# Fitting a nanobody to an ArsR family regulator

A tyrosine in a loop, flanked by a histidine and an arginine, marked the site for this nanobody. Nearby, a helix offered alanines and isoleucines interspersed with charged residues. Both belonged to the target, an ArsR family transcriptional regulator from unclassified Candidatus Altiarchaeales.

Target sequence: MKMTHEKSLLLKFLGDTPQLRIVDFLLAHYRYDYSKKEIAEGAGIAVSTLYKVWGELEDLGIVTPTRAYGNTQLFRINTENPLVKELAKMDIALIEMTAPKEIPAINQE

Starting nanobody: QVQLQESGGGLVQAGGSLRLSCAASGTIFSIHIMGWYRQAPGKQREWVAGIIFPDVARYADFVKGRFTISRDNAKNTVFLQMNSLKPEDTAVYYCNREGSSGNSDGTPWGKGTQVTVSS

All structures and outcomes here came from computed predictions, with no affinity measured. Residues are numbered sequentially along each chain, without an antibody numbering scheme.

In the starting model, the nanobody's CDR2 loop bridged the two parts of the site. Its I52 and F53 lay between target Y30 and the helix bearing A88 and I92, while its D55 and R58 formed salt bridges with target K85 and E96. Each round began from the best design so far.

## Round 1: F53W

Predicted affinity fell with F53W. The original phenylalanine nestled among target L27, Y30, T79, V84 and A88, whereas the tryptophan variant could not be placed reliably. The pocket may have suited a single nonpolar ring better than the broader indole. F53 stayed.

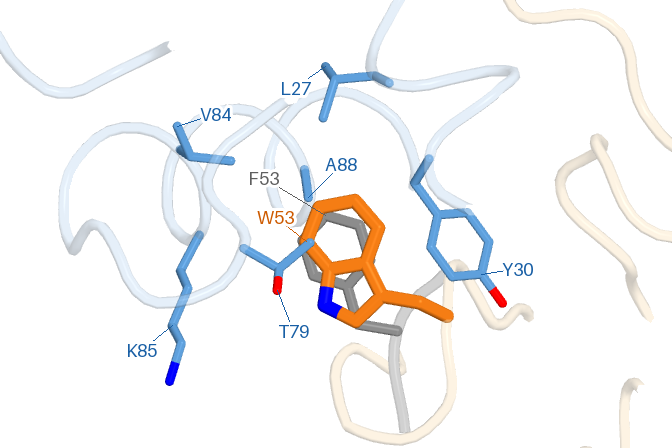
F53W near target L27, Y30, V84 and A88, with the old side chain in gray, the new one in orange and target residues in blue. In every panel, a dashed line is a polar contact in that particular model; the text counts only contacts that most of the models share.

## Round 2: I31N

The CDR1 substitution I31N was expected to enhance affinity. Isoleucine had only grazed target A28 and Y30, but asparagine settled against target H29 and Y32, suggesting that a compact polar side chain suited this loop.

Next door, binder S30 gained a hydrogen bond to target R31 as binder N76 lost one. Binder H32 and I52 also lost their packing against target A28 and A88, respectively. I31N was carried forward.

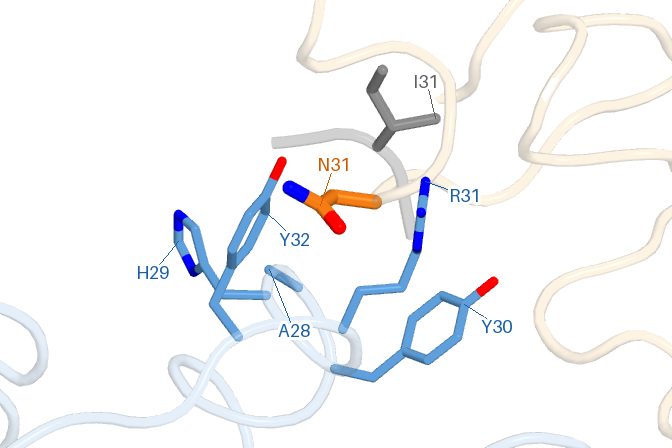
I31N beside the target stretch from A28 to Y32.

## Round 3: I51P + I52V + G102L

Together, I51P + I52V + G102L sent predicted affinity sharply down. In CDR2, I51 had brushed target I92, while I52 packed against it and made a backbone hydrogen bond to target Y30. G102 in CDR3 had no regular partner.

The variant gave no dependable pose and was dropped. Proline, which lacks a backbone NH, may have distorted the strand leading into CDR2, though no substitution was tested alone.

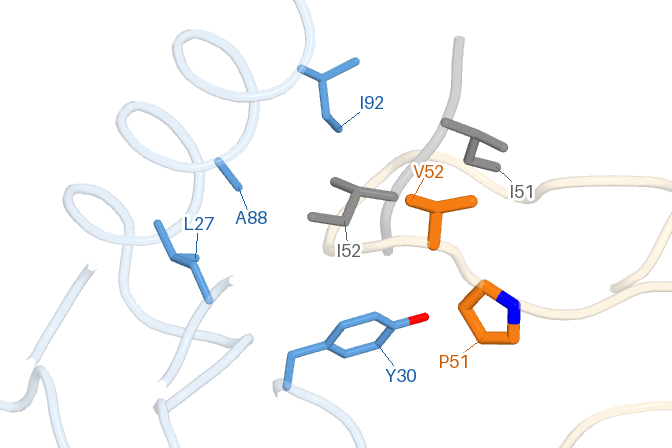
I52V and I51P with target L27, Y30, A88 and I92.

## Round 4: N31K + R58N

N31K + R58N was expected to hurt binding. Binder N31 had rested against target H29 and Y32, and binder R58 had stretched along target K89, I92 and A93 to pair with E96. The new complex was too uncertain to read.

Asparagine could not preserve that salt bridge, and lysine would bring positive charge near target R31. Either might explain the loss, and neither was kept.

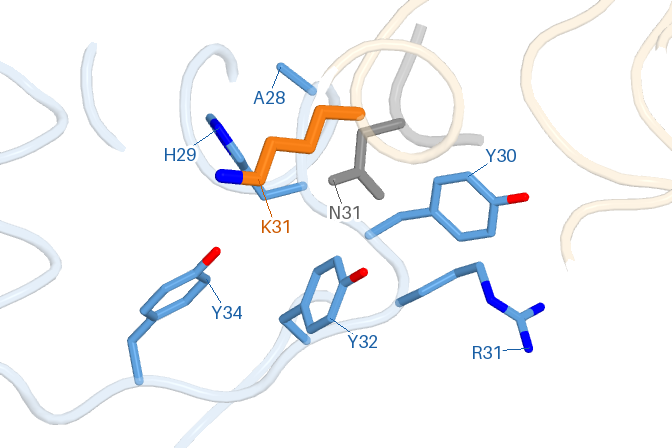
N31K near target H29, Y30, R31 and Y32.

## Round 5: G50F + P54Q

Predicted affinity held about level with G50F + P54Q, both in CDR2. Where glycine had scarcely reached target I92, phenylalanine packed against I92 and I95. Binder position 54 only skimmed target Y30 before and after.

The pose shifted, however. Binder F29 and S30 gained contacts along the target loop, while the hydrogen bond from S30 to target R31 disappeared, as did the packing of binder N31 and I33 on target Y32 and D91. Gains and losses may have cancelled out, and the pair was left behind.

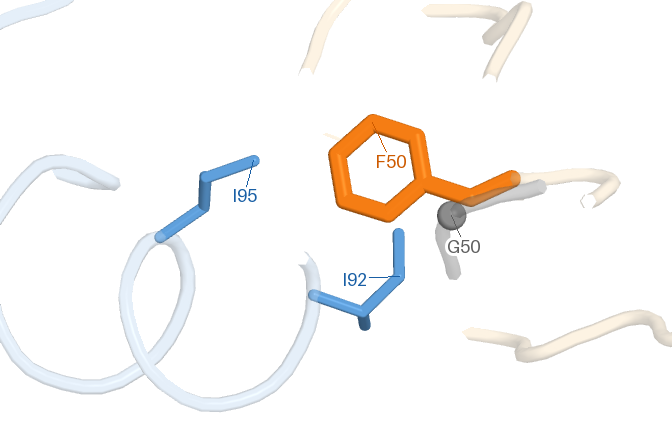
G50F beside target I92 and I95.

## Round 6: S30D + I51P + R58Q

A large fall in predicted affinity followed S30D + I51P + R58Q. Binder S30 had hydrogen-bonded to target Y30 and R31, binder I51 had lightly touched target I92, and binder R58 had paired with target E96. No trustworthy pose emerged, and the set was discarded.

Proline at 51 and loss of the arginine had each appeared in an earlier setback. Both were plausible causes, but the aspartate could not be cleared either.

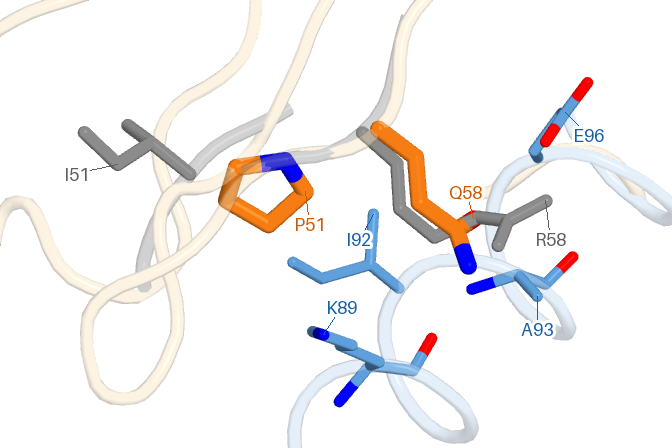
R58Q and I51P laid onto the earlier design's pose, near target K89, I92, A93 and E96.

## Round 7: V56E

V56E was expected to reduce affinity greatly. This CDR2 valine had sat against target K85, A88 and K89, and the glutamate variant found no clear placement. Two lysines might seem to invite an acid, but their long stems are hydrocarbon. Together with the alanine, they probably made a seat for a small nonpolar group. Valine remained.

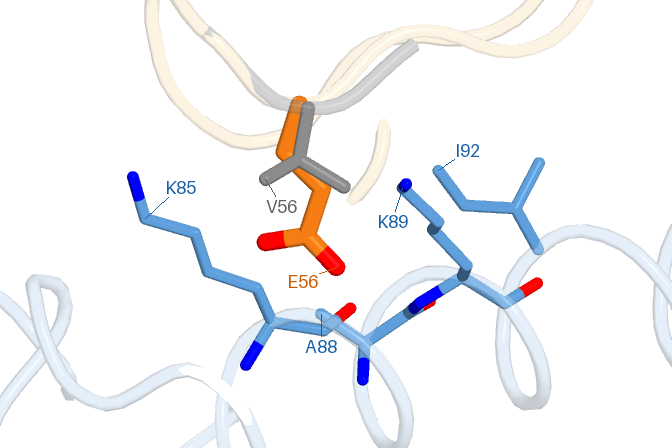
V56E laid onto the earlier design's pose, beside target K85, A88 and K89.

## Round 8: V56H

With V56H, predicted affinity fell steeply. Valine's packing on target K85, A88 and K89 again gave way to an unresolved complex. Histidine is mostly neutral, so negative charge could not explain both results. Greater size or polarity was the likelier shared problem, and V56 was retained.

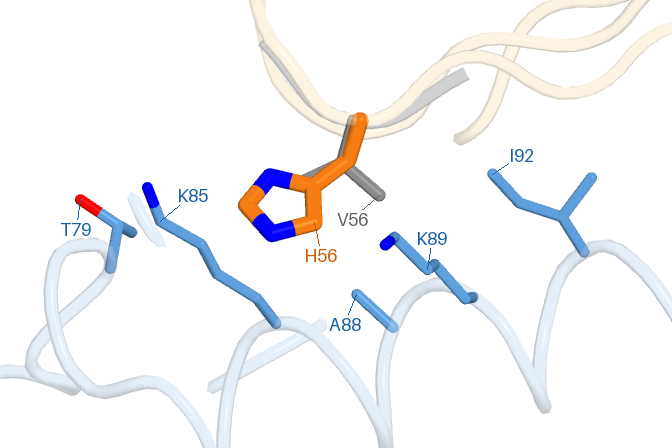
V56H superimposed on the earlier design's pose, with target K85, A88, K89 and I92.

## Round 9: I52Y

I52Y was expected to hurt binding badly. The isoleucine had contacted target I92 and made a backbone hydrogen bond to target Y30, but the tyrosine variant could not be positioned with confidence. Its hydroxyl may have been hard to accommodate in these largely nonpolar surroundings, since burying a polar group without a partner is costly. The substitution was rejected.

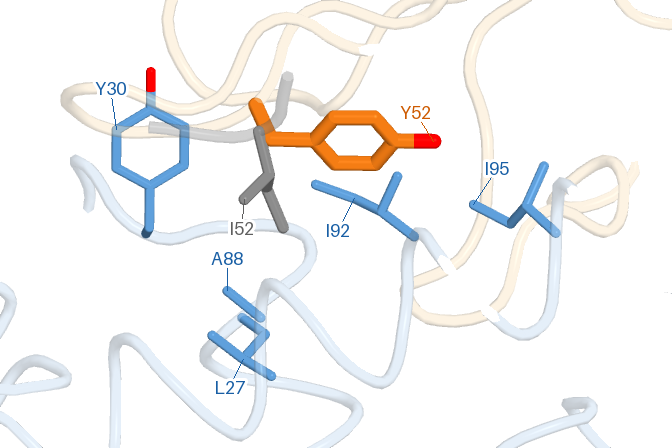
I52Y among target L27, Y30, A88, I92 and I95.

## Round 10: F53Q + V56F + S101K

Predicted affinity plunged with F53Q + V56F + S101K. Binder F53 had filled the pocket beside target Y30, binder V56 had leaned on the helix, and S101 in CDR3 had grazed target E6, S8 and L9.

Without a reliable new pose, the effects could not be separated. Losing a ring at 53 and crowding position 56 were both reasonable suspects. None of the substitutions was kept.

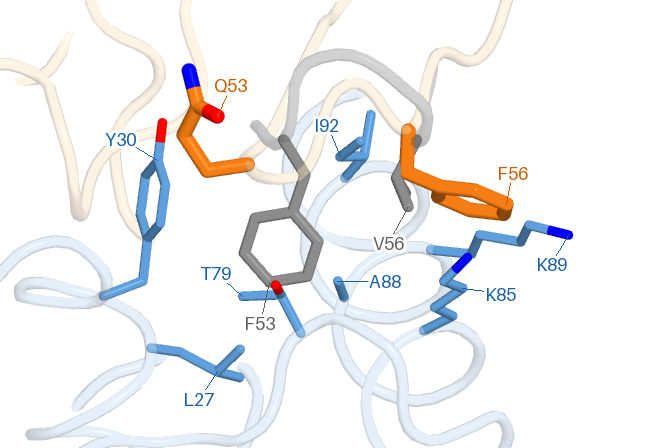
F53Q and V56F laid onto the earlier design's pose, near target L27, Y30, K85, A88 and K89.

## Round 11: P108I

P108I in CDR3 raised predicted affinity. Neither proline nor isoleucine touched the target consistently, but contacts appeared elsewhere. Binder S101 packed against target S8 and hydrogen-bonded to D24, and framework R45 hydrogen-bonded to the backbone of target E102.

Removing proline's backbone constraint may have let CDR3 settle differently. I108 became part of the best design so far.

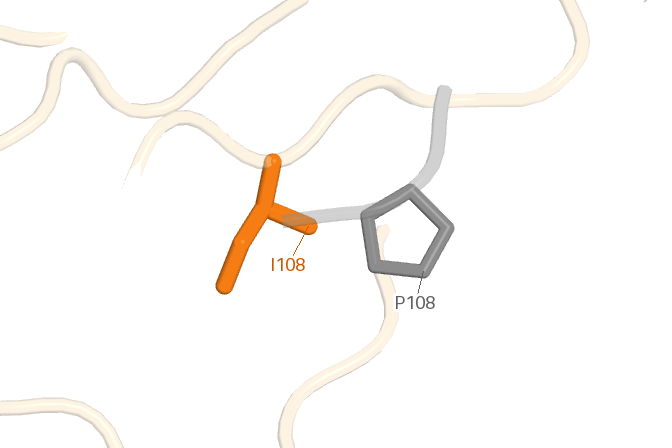
P108I with the old binder laid onto the new pose and no target residue close enough to draw.

## Round 12: F29L

F29L left predicted affinity essentially unchanged. This CDR1 position had no lasting target contact with either side chain, which probably explained why exchanging one hydrophobic group for another mattered little. F29 stayed.

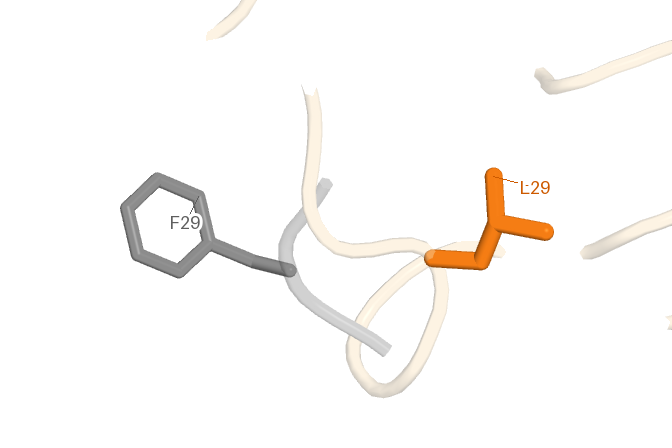
F29L with the old binder laid onto the new pose and no target residue within drawing range.

## Round 13: F29M

F29M was expected neither to help nor to hurt appreciably. Methionine, like phenylalanine, made no persistent contact. Binder R45 lost its hold on target E102, and binder S101 lost its hydrogen bond to target D24, hinting that those contacts alone did not explain the gain in round 11. Methionine was not adopted.

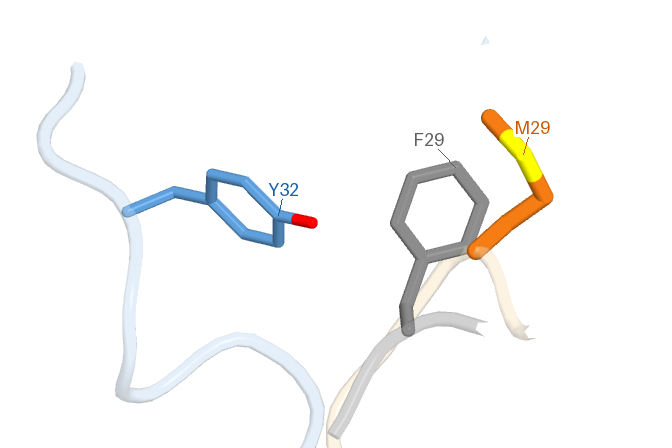
F29M near target Y32.

## Round 14: G99S + S100G + S104E

Predicted affinity rose with G99S + S100G + S104E. None of these CDR3 positions held a steady target contact before or after. Elsewhere, binder N31 gained a hydrogen bond between its backbone and that of target A28, while binder S101 stopped packing against target S8.

Moving a flexible glycine might have reshaped the loop, but the contacts offered no clear explanation. All three substitutions were carried forward.

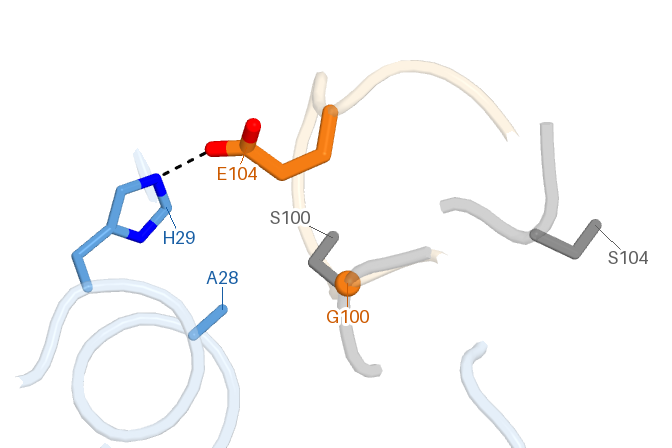
S104E and S100G near target A28 and H29, with the old binder laid onto the new pose.

## Round 15: E98Q

E98Q, in CDR3, was expected to reduce affinity. Both side chains packed against target I95, although framework W47 lost contact with target I92. Because glutamine keeps roughly the shape of glutamate, the negative charge may have mattered, perhaps by organizing the nanobody's own surface. E98 was kept.

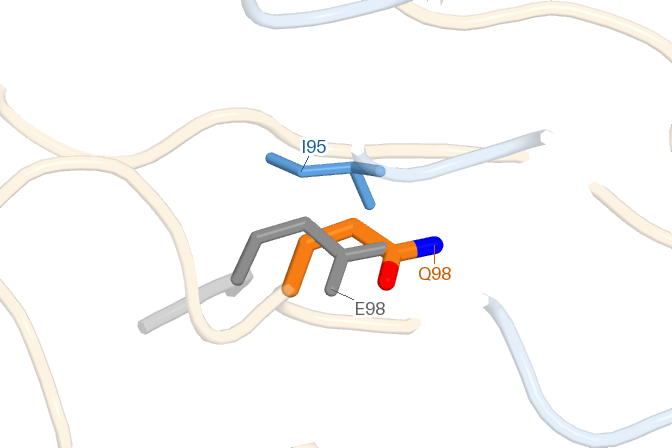
E98Q beside target I95.

## Round 16: H32R + G50Y

The pair H32R + G50Y lowered predicted affinity sharply. By this stage, H32 in CDR1 packed against target A28 and hydrogen-bonded to D91, while binder G50 hardly touched target I92. The variant had no convincing pose and was set aside.

Arginine may have been too long for histidine's place, or tyrosine's hydroxyl may have fitted poorly. Bulk at 50 alone was a weaker explanation, since phenylalanine had been tolerated there in round 5.

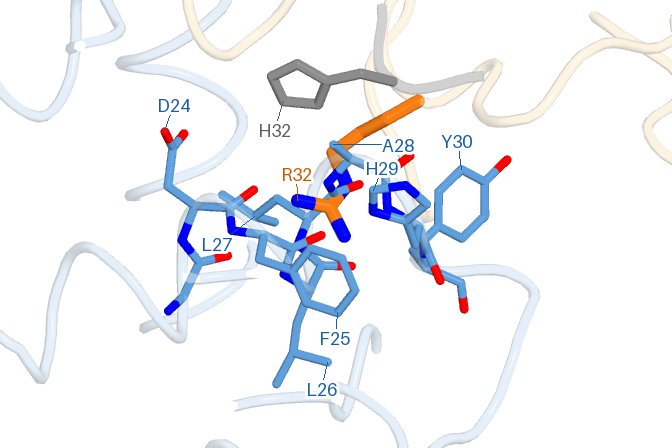
H32R laid onto the earlier design's pose, along target residues V23 to Y30.

## Round 17: I28D + I52F

I28D + I52F was expected to help binding. In CDR1, I28 no longer had a stable partner, whereas aspartate formed a salt bridge with target R31. Binder I52 had packed against target L27 and I92. Phenylalanine kept both and added packing on Y30, A88 and D91, though without the backbone hydrogen bond to Y30.

Binder S30 regained hydrogen bonds to target Y30 and R31, while framework N73 lost contact with both and binder N31 lost its backbone bond to target A28. The contrast with I52Y suggested that a ring fitted here if it lacked the hydroxyl, but the salt bridge could also have supplied the gain. Both substitutions were kept.

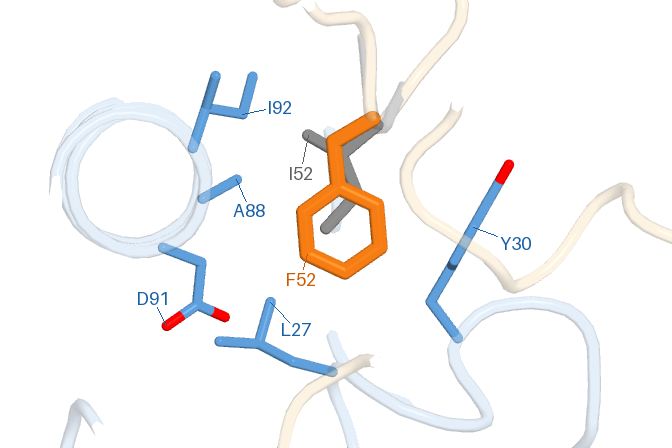
I52F among target L27, Y30, A88, D91 and I92.

## Round 18: D105Y

Predicted affinity fell a long way with D105Y. The CDR3 aspartate had no consistent target contact, and the tyrosine variant could not be placed reliably, so contacts did not explain the loss. A role in loop shape or overall charge was possible. D105 stayed.

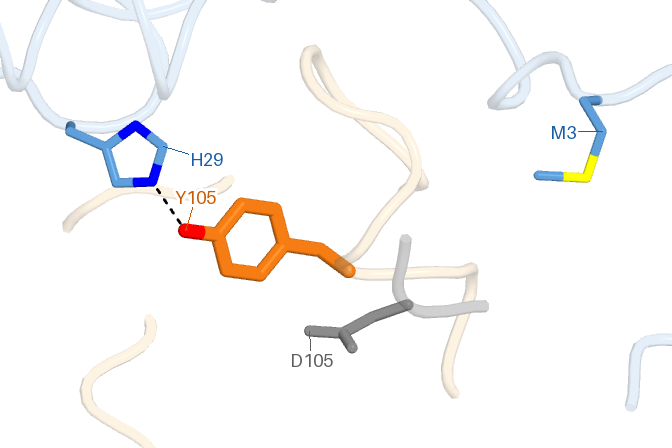
D105Y with target M3 and H29.

## The resulting design

The best design overall came from round 17 and carried I28D + I31N + I52F + G99S + S100G + S104E + P108I. Its predicted affinity was far above that of the start, although confidence in the modelled interface was only moderate.

Final sequence: QVQLQESGGGLVQAGGSLRLSCAASGTDFSNHIMGWYRQAPGKQREWVAGIFFPDVARYADFVKGRFTISRDNAKNTVFLQMNSLKPEDTAVYYCNRESGSGNEDGTIWGKGTQVTVSS

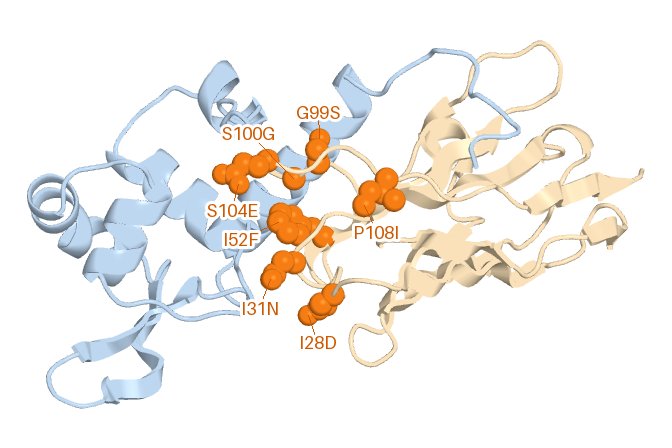
The whole final complex, with the target in pale blue, the binder in pale orange and side chains that differ from the start as orange spheres.

## What this target wants from a binder

The predictions favored a nonpolar core in CDR2. Phenylalanines at 52 and 53 covered target L27, Y30 and the neighboring helix, while a small valine at 56 sat against target K85, A88 and K89. Binder I33 extended this patch to target I92 and I95.

Around that core, the favored design was polar. Its D28, S30 and N31 engaged the target loop around R31, and its D55 and R58 paired with target K85 and E96. In CDR3, glutamate was preferred to glutamine at 98, and E104 reached target H5 in the final model, though its contribution was never isolated. Away from direct contact, the models preferred isoleucine to proline at 108 and aspartate to tyrosine at 105.

The clearest choices to avoid at the modelled interface were tyrosine at 52, tryptophan at 53, and larger, more polar residues at 56. Proline at 51 and replacement of R58 also accompanied falls in predicted affinity, but only alongside other substitutions, so those warnings were less certain.